Biochemist: The target is the polymerase nucleotidyl transferase domain-containing protein from Candidatus Amesbacteria: MGTDQIISAIKPVLLKHGVMKAELFGSAARGEMGPGSDVDVLVELPKKTGLLDLIRLRRDLKTRLERNVDVVTYRALNSRLIPYVMADTMRVI
The starting binder, a 93-residue minibinder: MKFDIEEAAEYIAEFYYAKEPGGYVSVEIIKEDDEYVYILFRQLPGTLLRIKKSILAIIYELKKNGELSEEILDEILEENAEDVDIEPSELNQ

Co-folded model of the target and the binder:
């Protein structure tokens, strides 16, 4: 599954969960995924998102892609890693 | 049964937020009564996770025994915890 196909697959799931901003990063964004690679997604979550909501989002994404999806919030991203992560993102929403 | 409530809360955060090298994980026990603990995950600032101390103790023991997995933790939390809205006065610290 290529990067554009991943974007098309996850965008409806993210929108269903109220995500207003999201970007792929890592190997999926660079088109460099190996077999069984995780898909890395940066998201901006709705203001009242709880942990159980995050668990459900992660599960829906995993079901849609049939592989693990690592969901990272922009708030959680380590400031030392921001330049490296943000250099190679692909916009989803 | 005696266990470190803050350490148990950190175990939960580690499964969902500390997957990236140098990822930031921050939890705070906002309040505690005889039966329940109310945990703030700073990556999800609009809600608290309410969970019974007895359930948090089980999570603690499973982690210590090397038996805690993301799948098991998801199930425990979905069956036994609740996301609750945070009051504005609880955020102003």
């Amino acid at each position: 599954m290529g990067t554009d196909q991943i974007i098309s697959a996850i965008k409806p799931v993210l929108l269903k969960h109220g995500v207003m901003k999201a970007e792929l990063f890592g190997s999926a964004a660079r088109g460099e995924m190996g077999p069984g690679s995780d898909v890395d997604v940066l998201v901006e979550l709705p203001k009242k998102t709880g942990l159980l909501d995050l668990i459900r989002l992660r599960r829906d994404l995993k079901t849609r892609l049939e592989r693990n999806v690592d969901v990272v919030t922009y708030r959680a991203l380590n400031s030392r890693l921001i330049p490296y992560v943000m250099a190679d993102t692909m916009r989803v929403i | 049964m005696k266990f470190d409530i803050e350490e148990a809360a950190e175990y939960i955060a580690e499964f969902y937020y500390a997957k990236e090298p140098g990822g930031y994980v921050s939890v705070e026990i906002i309040k505690e009564d005889d039966e329940y603990v109310y945990i703030l995950f700073r990556q999800l600032p609009g809600t608290l996770l309410r969970i019974k101390k007895s359930i948090l103790a089980i999570i603690y023991e499973l982690k210590k025994n090397g038996e805690l997995s993301e799948e098991i933790l998801d199930e425990i939390l979905e069956e036994n915890a609740e996301d609750v809205d945070i009051e504005p006065s609880e955020l102003n610290q």
Where on the target does this binder sit?

Structural biologist: Mostly along the target's L51, L52, L54 and I55, a greasy stretch bordered by the basic R58 and R59. The binder's Y16, Y17, F41, L49 and L77 supply hydrophobic contact. Its E70 and E78 form salt bridges with R58 and R59, while the side chains of T47 and D83 hydrogen-bond to the target's backbone at T49 and at L51 and L52. Every structure and every outcome here is computed; nothing has been measured.

Biochemist: Take P to E at position 21, Q to E at position 43 and E to L at position 78. What happens?

Structural biologist: This mutant is expected to bind about as well as the reference, which stays the starting design. On helix 3, E78 packs on I55 and pairs with R59; L78 loses that charge pair but spreads over L52, I55, R56 and R59. Those effects may offset each other. E43 still packs on A76, and E21 makes no lasting contact.

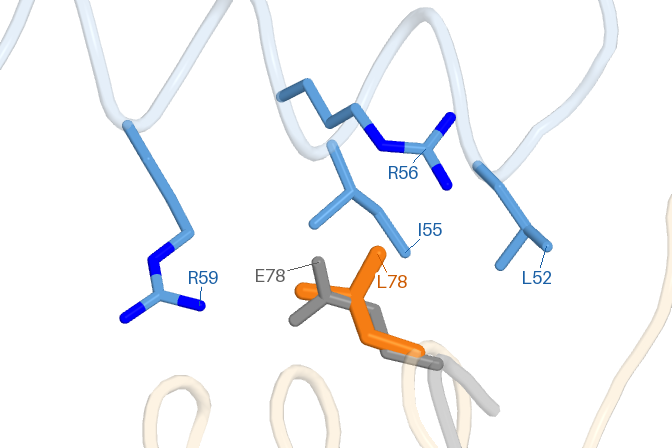
E to L at position 78, with the old side chain gray, the new one orange and target residues L52, I55, R56 and R59 blue. Dashes in these pictures mark polar contacts in a single prediction; the discussion ignores those that don't recur across predictions.

Biochemist: Next, I to Y at position 12 in helix 1, with P to V at position 21 in the loop after it.

Structural biologist: The pair is expected to be a weaker binder, so the reference is unchanged. Y12 packs on L51 and I55, where I12 only grazed L51, and V21 reaches F25 and V85. But the binder's Y16 loses L51, so the added ring may simply be displacing another one.

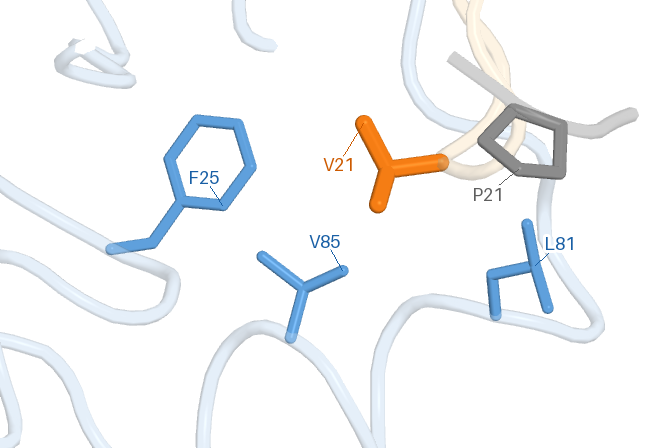
P to V at position 21, with the old binder laid onto the new pose and target residues F25, L81 and V85.

Biochemist: What about E to D at position 20, L to I at position 49 and D to E at position 83?

Structural biologist: A much weaker binder is expected, and the reference stands. The predicted complex is too uncertain to read new contacts. Before the edits, L49 packs on L51, and D83 bonds to the backbone of L51 and L52. The longer E83 may fit that spot poorly, though the three edits can't be separated.

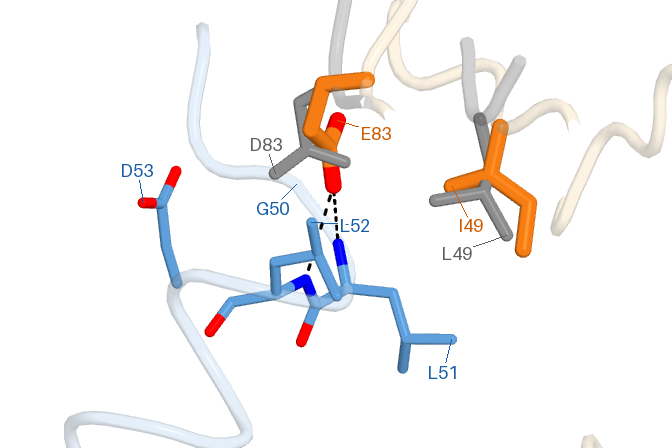
L to I at position 49 and D to E at position 83, with target residues G50, L51, L52 and D53.

Biochemist: Then Y to E at position 17, T to L at position 47 and A to Y at position 81.

Structural biologist: Again the mutant is expected to be a much weaker binder; the reference holds, and the new pose can't be trusted. Y17 had packed on L51 and L54, and T47, on strand 3, had bonded to the backbone of T49. A charged E17 suits greasy neighbours badly, and L47 cannot make a side-chain hydrogen bond. Either could contribute.

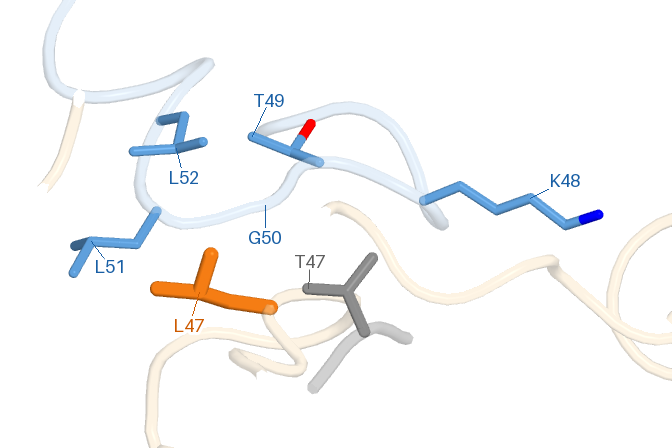
T to L at position 47, laid onto the earlier design's pose, with target residues K48, T49, G50, L51 and L52.

Biochemist: Consider E to L at position 20, P to L at position 21 and A to K at position 81.

Structural biologist: Much weaker binding is expected, and the reference remains. E20 sits near the like-charged D40, so removing its charge might have seemed helpful, while P21 and A81 make only marginal contact with L81 and L52. With no reliable new pose, the contacts don't explain the size of the loss.

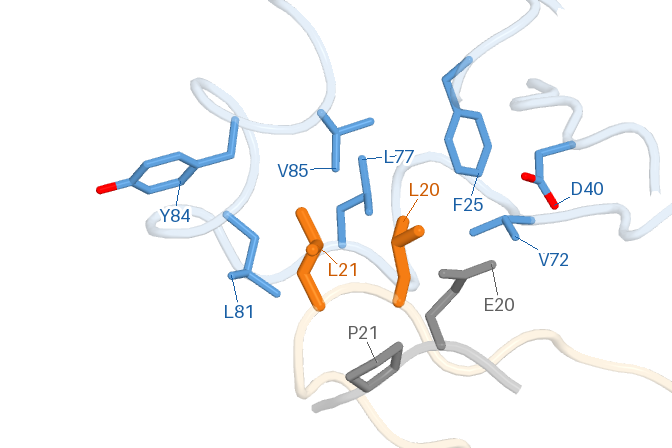
E to L at position 20 and P to L at position 21, with target residues F25, D40, V72, L77, L81, Y84 and V85.

Biochemist: Now a single edit, A to L at position 18, in the loop after helix 1.

Structural biologist: It is expected to be a stronger binder and becomes the reference. A18 touches nothing steadily, whereas L18 packs on L54. The neighbouring Y17 now hydrogen-bonds to D70 and packs on D70 and V72, although L44 loses G50. The likely reason is the extra hydrophobic surface against L54.

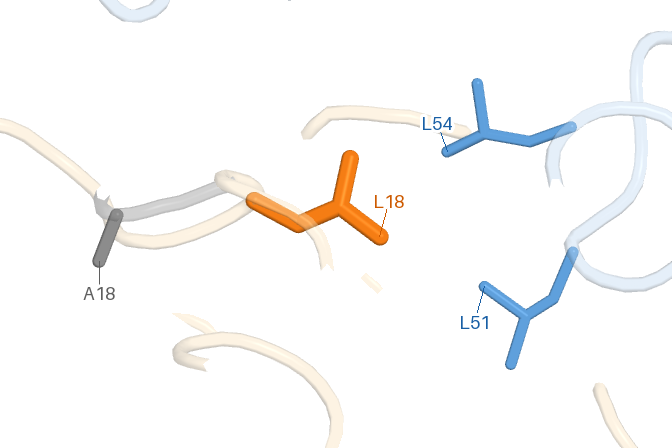
A to L at position 18, with the old binder laid onto the new pose and target residues L51 and L54.

Biochemist: On that reference, E to D at position 71 and E to Q at position 78, both in helix 3.

Structural biologist: No real change is expected, so neither edit is kept. D71 retains the salt bridge with the target's K62. Q78 still packs on I55 and replaces the charge pair with R59 by a hydrogen bond, which may be why little is lost.

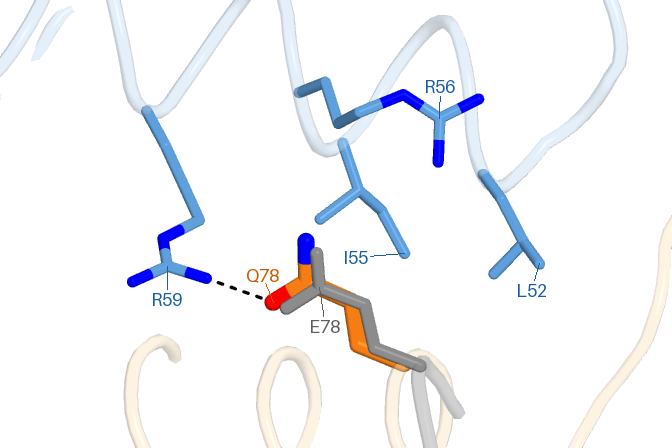
E to Q at position 78, with target residues L52, I55, R56 and R59.

Biochemist: Try L to G at position 18, Q to E at position 43 and D to N at position 83.

Structural biologist: This one is expected to be a much weaker binder, and the reference stays. G18 has no side chain to pack on L54. E43 loses most of its hold on T73, R75 and A76. N83 gains a hydrogen bond to D53 but keeps only L52 of its two backbone partners. Losing the leucine at 18 probably hurts, but the edits came together.

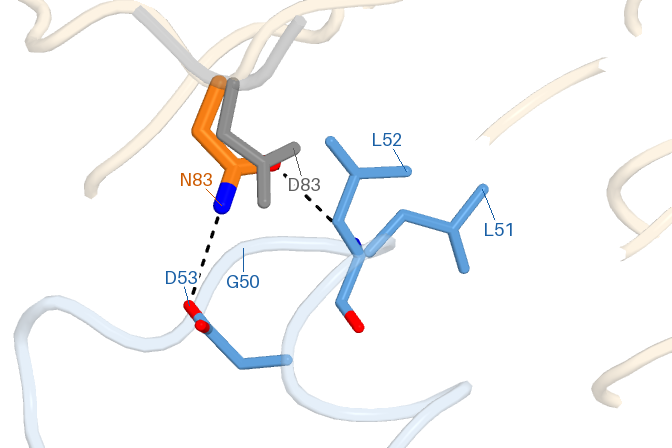
D to N at position 83, with target residues G50, L51, L52 and D53.

Biochemist: Y to F at position 17, L to F at position 44 and E to D at position 82?

Structural biologist: Weaker binding is expected; the reference is unchanged. F17 gives up D70 and V72 for L51. F44 touches more than L44 did, reaching L45, T49, G50, L51 and L54, yet L18 loses L54. The bulkier ring at 44 may crowd its surroundings. D82, like E82, is marginal.

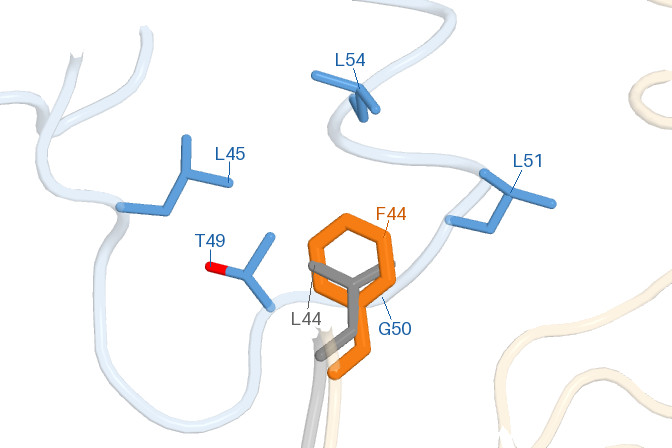
L to F at position 44, with target residues L45, T49, G50, L51 and L54.

Biochemist: Q to E at position 43, E to L at position 78 and E to Q at position 90?

Structural biologist: The mutant is expected to match the reference, which therefore stays. E43 keeps R75 and A76 but loses the hydrogen bond to T73. L78 again swaps its salt bridge for wider packing, a trade that looks roughly even. Position 90 touches nothing in either form.

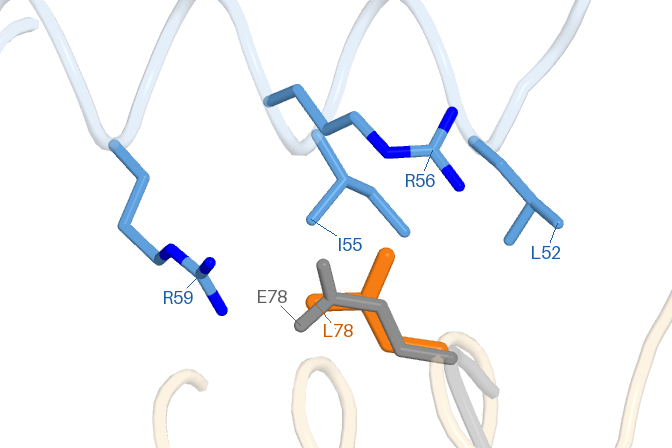
E to L at position 78 on the reference carrying L18, with target residues L52, I55, R56 and R59.

Biochemist: Y to F at position 16, L to A at position 44 and L to V at position 77?

Structural biologist: Expect a much weaker binder and no new reference. F16 keeps L51 and I55 and adds L54, but loses R58. A44 swaps T49 for G50, V77 still reaches I55, and Y17 drops D70 and V72. Less hydrophobic bulk at 44 and 77 is a plausible cause, not an isolated one.

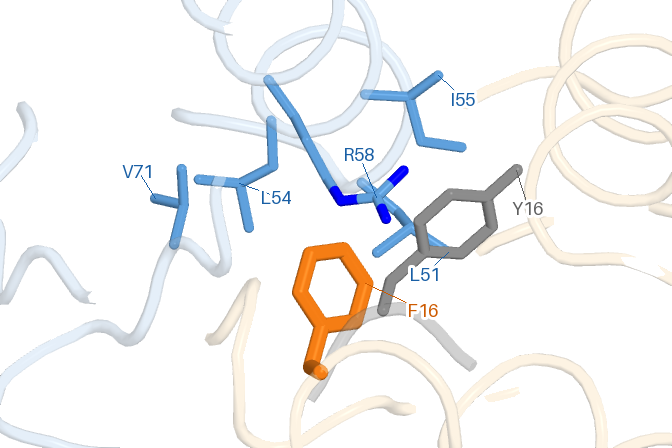
Y to F at position 16, with target residues L51, L54, I55, R58 and V71.

Biochemist: G to Q at position 46 alone, in the loop before strand 3?

Structural biologist: That edit by itself is expected to give a much weaker binder, so G46 stays. G46 lies close to K47 and K48 without really gripping them; Q46 just brushes T49. The whole pose shifts, and Y17 leaves D70 and V72 for L51. There is probably little room for a side chain here.

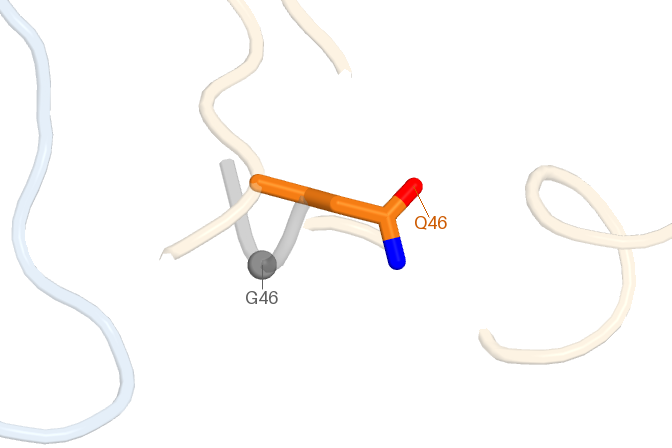
G to Q at position 46, with the old binder laid onto the new pose and no target residue close enough to be drawn.

Biochemist: L to G at position 18, L to I at position 44 and T to V at position 47?

Structural biologist: A much weaker binder is expected, and the reference stands. G18 loses L54 and I44 trades T49 for G50. V47 packs on K48 but, lacking a hydroxyl, cannot keep T47's bond to the backbone of T49. That missing bond may matter, alongside the lost leucine at 18.

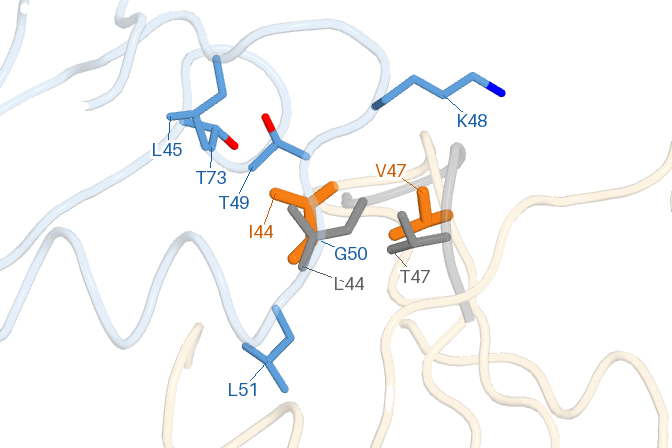
L to I at position 44 and T to V at position 47, with target residues L45, K48, T49, G50, L51 and T73.

Biochemist: Y to F at position 17, Q to E at position 43 and E to L at position 78?

Structural biologist: This combination is expected to be a stronger binder, and all three edits join L18 in the reference. F17 leaves D70 and V72 to pack on L51 and L54, E43 keeps T73 and A76, and L78 covers L52, I55, R56 and R59. L18 does lose L54. More greasy contact along the leucines may outweigh the lost polar bonds, but no single edit earns the credit.

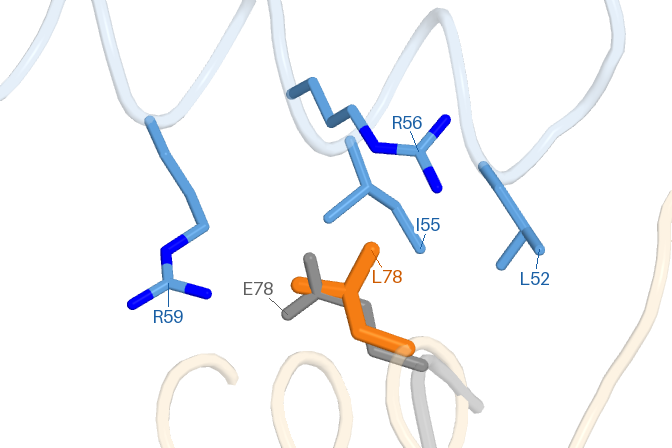
E to L at position 78 beside F17 and E43, with target residues L52, I55, R56 and R59.

Biochemist: E to N at position 61 and L to K at position 62, both in helix 2?

Structural biologist: A stronger binder is expected, and both edits are carried forward. Neither position touches the target before or after, so the contacts leave this gain unexplained.

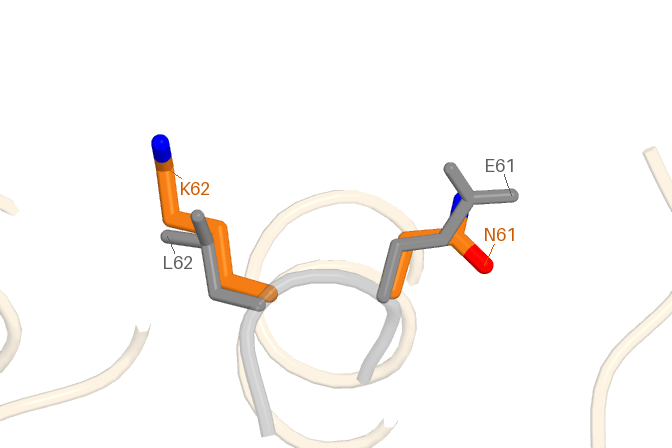
E to N at position 61 and L to K at position 62, with no target residue close enough to be drawn.

Biochemist: E to M at position 43, D to N at position 83 and D to E at position 85?

Structural biologist: It is expected to be a weaker binder, so the reference is kept. M43 holds A76 but loses T73. N83 keeps its backbone bonds and adds one to D53, while E85 gains a salt bridge with K48. On contacts alone this looks favourable, so they don't account for the result.

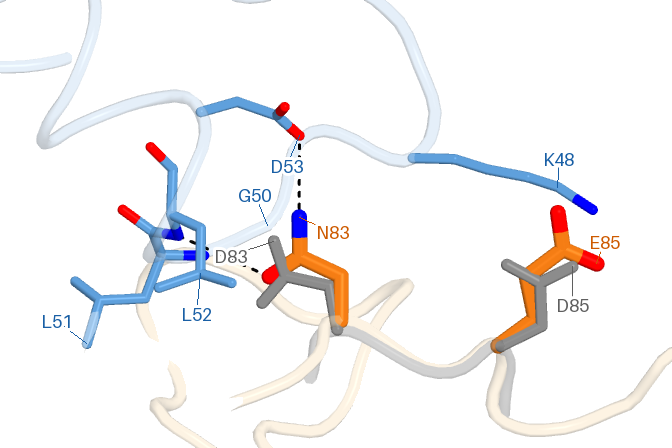
D to N at position 83 and D to E at position 85, with target residues K48, G50, L51, L52 and D53.

Biochemist: Which design finishes best?

Structural biologist: The reference carrying F17, L18, E43, N61, K62 and L78, which is expected to be a much stronger binder than the starting design.
Final design: MKFDIEEAAEYIAEFYFLKEPGGYVSVEIIKEDDEYVYILFRELPGTLLRIKKSILAIIYNKKKNGELSEEILDEILLENAEDVDIEPSELNQ

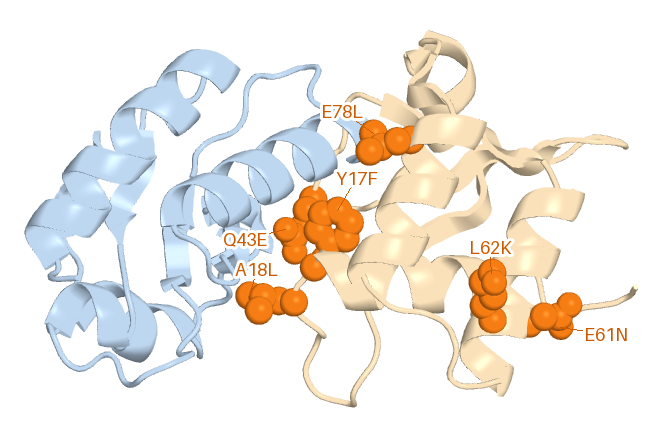
The whole final complex, target pale blue and binder pale orange, with the side chains that differ from the start as orange spheres.

Biochemist: What does this target want from a binder?

Structural biologist: Above all, the predictions favor hydrophobic cover over L51, L52, L54 and I55. L18 has the clearest support, since it helps as a lone edit and both mutants with G18 fare badly. An aromatic suits position 17: F17 appears in a stronger mutant and a weaker one, while E17 appears only in a much weaker one. Keeping Y16, L44, L49 and L77 is the safer choice, since every mutant that changes them is predicted to do worse, always in company with other edits.

Position 78 is forgiving: E, Q and L all serve beside R59. E43 is acceptable, though its benefit isn't isolated. The predictions also favor T47 and D83, whose side chains bond to the target's backbone; replacements come out worse, again only in groups. G46 should stay small, as Q46 fails alone. Finally, an added contact is no guarantee of a gain, and N61 and K62 show that a predicted improvement can come from outside the interface.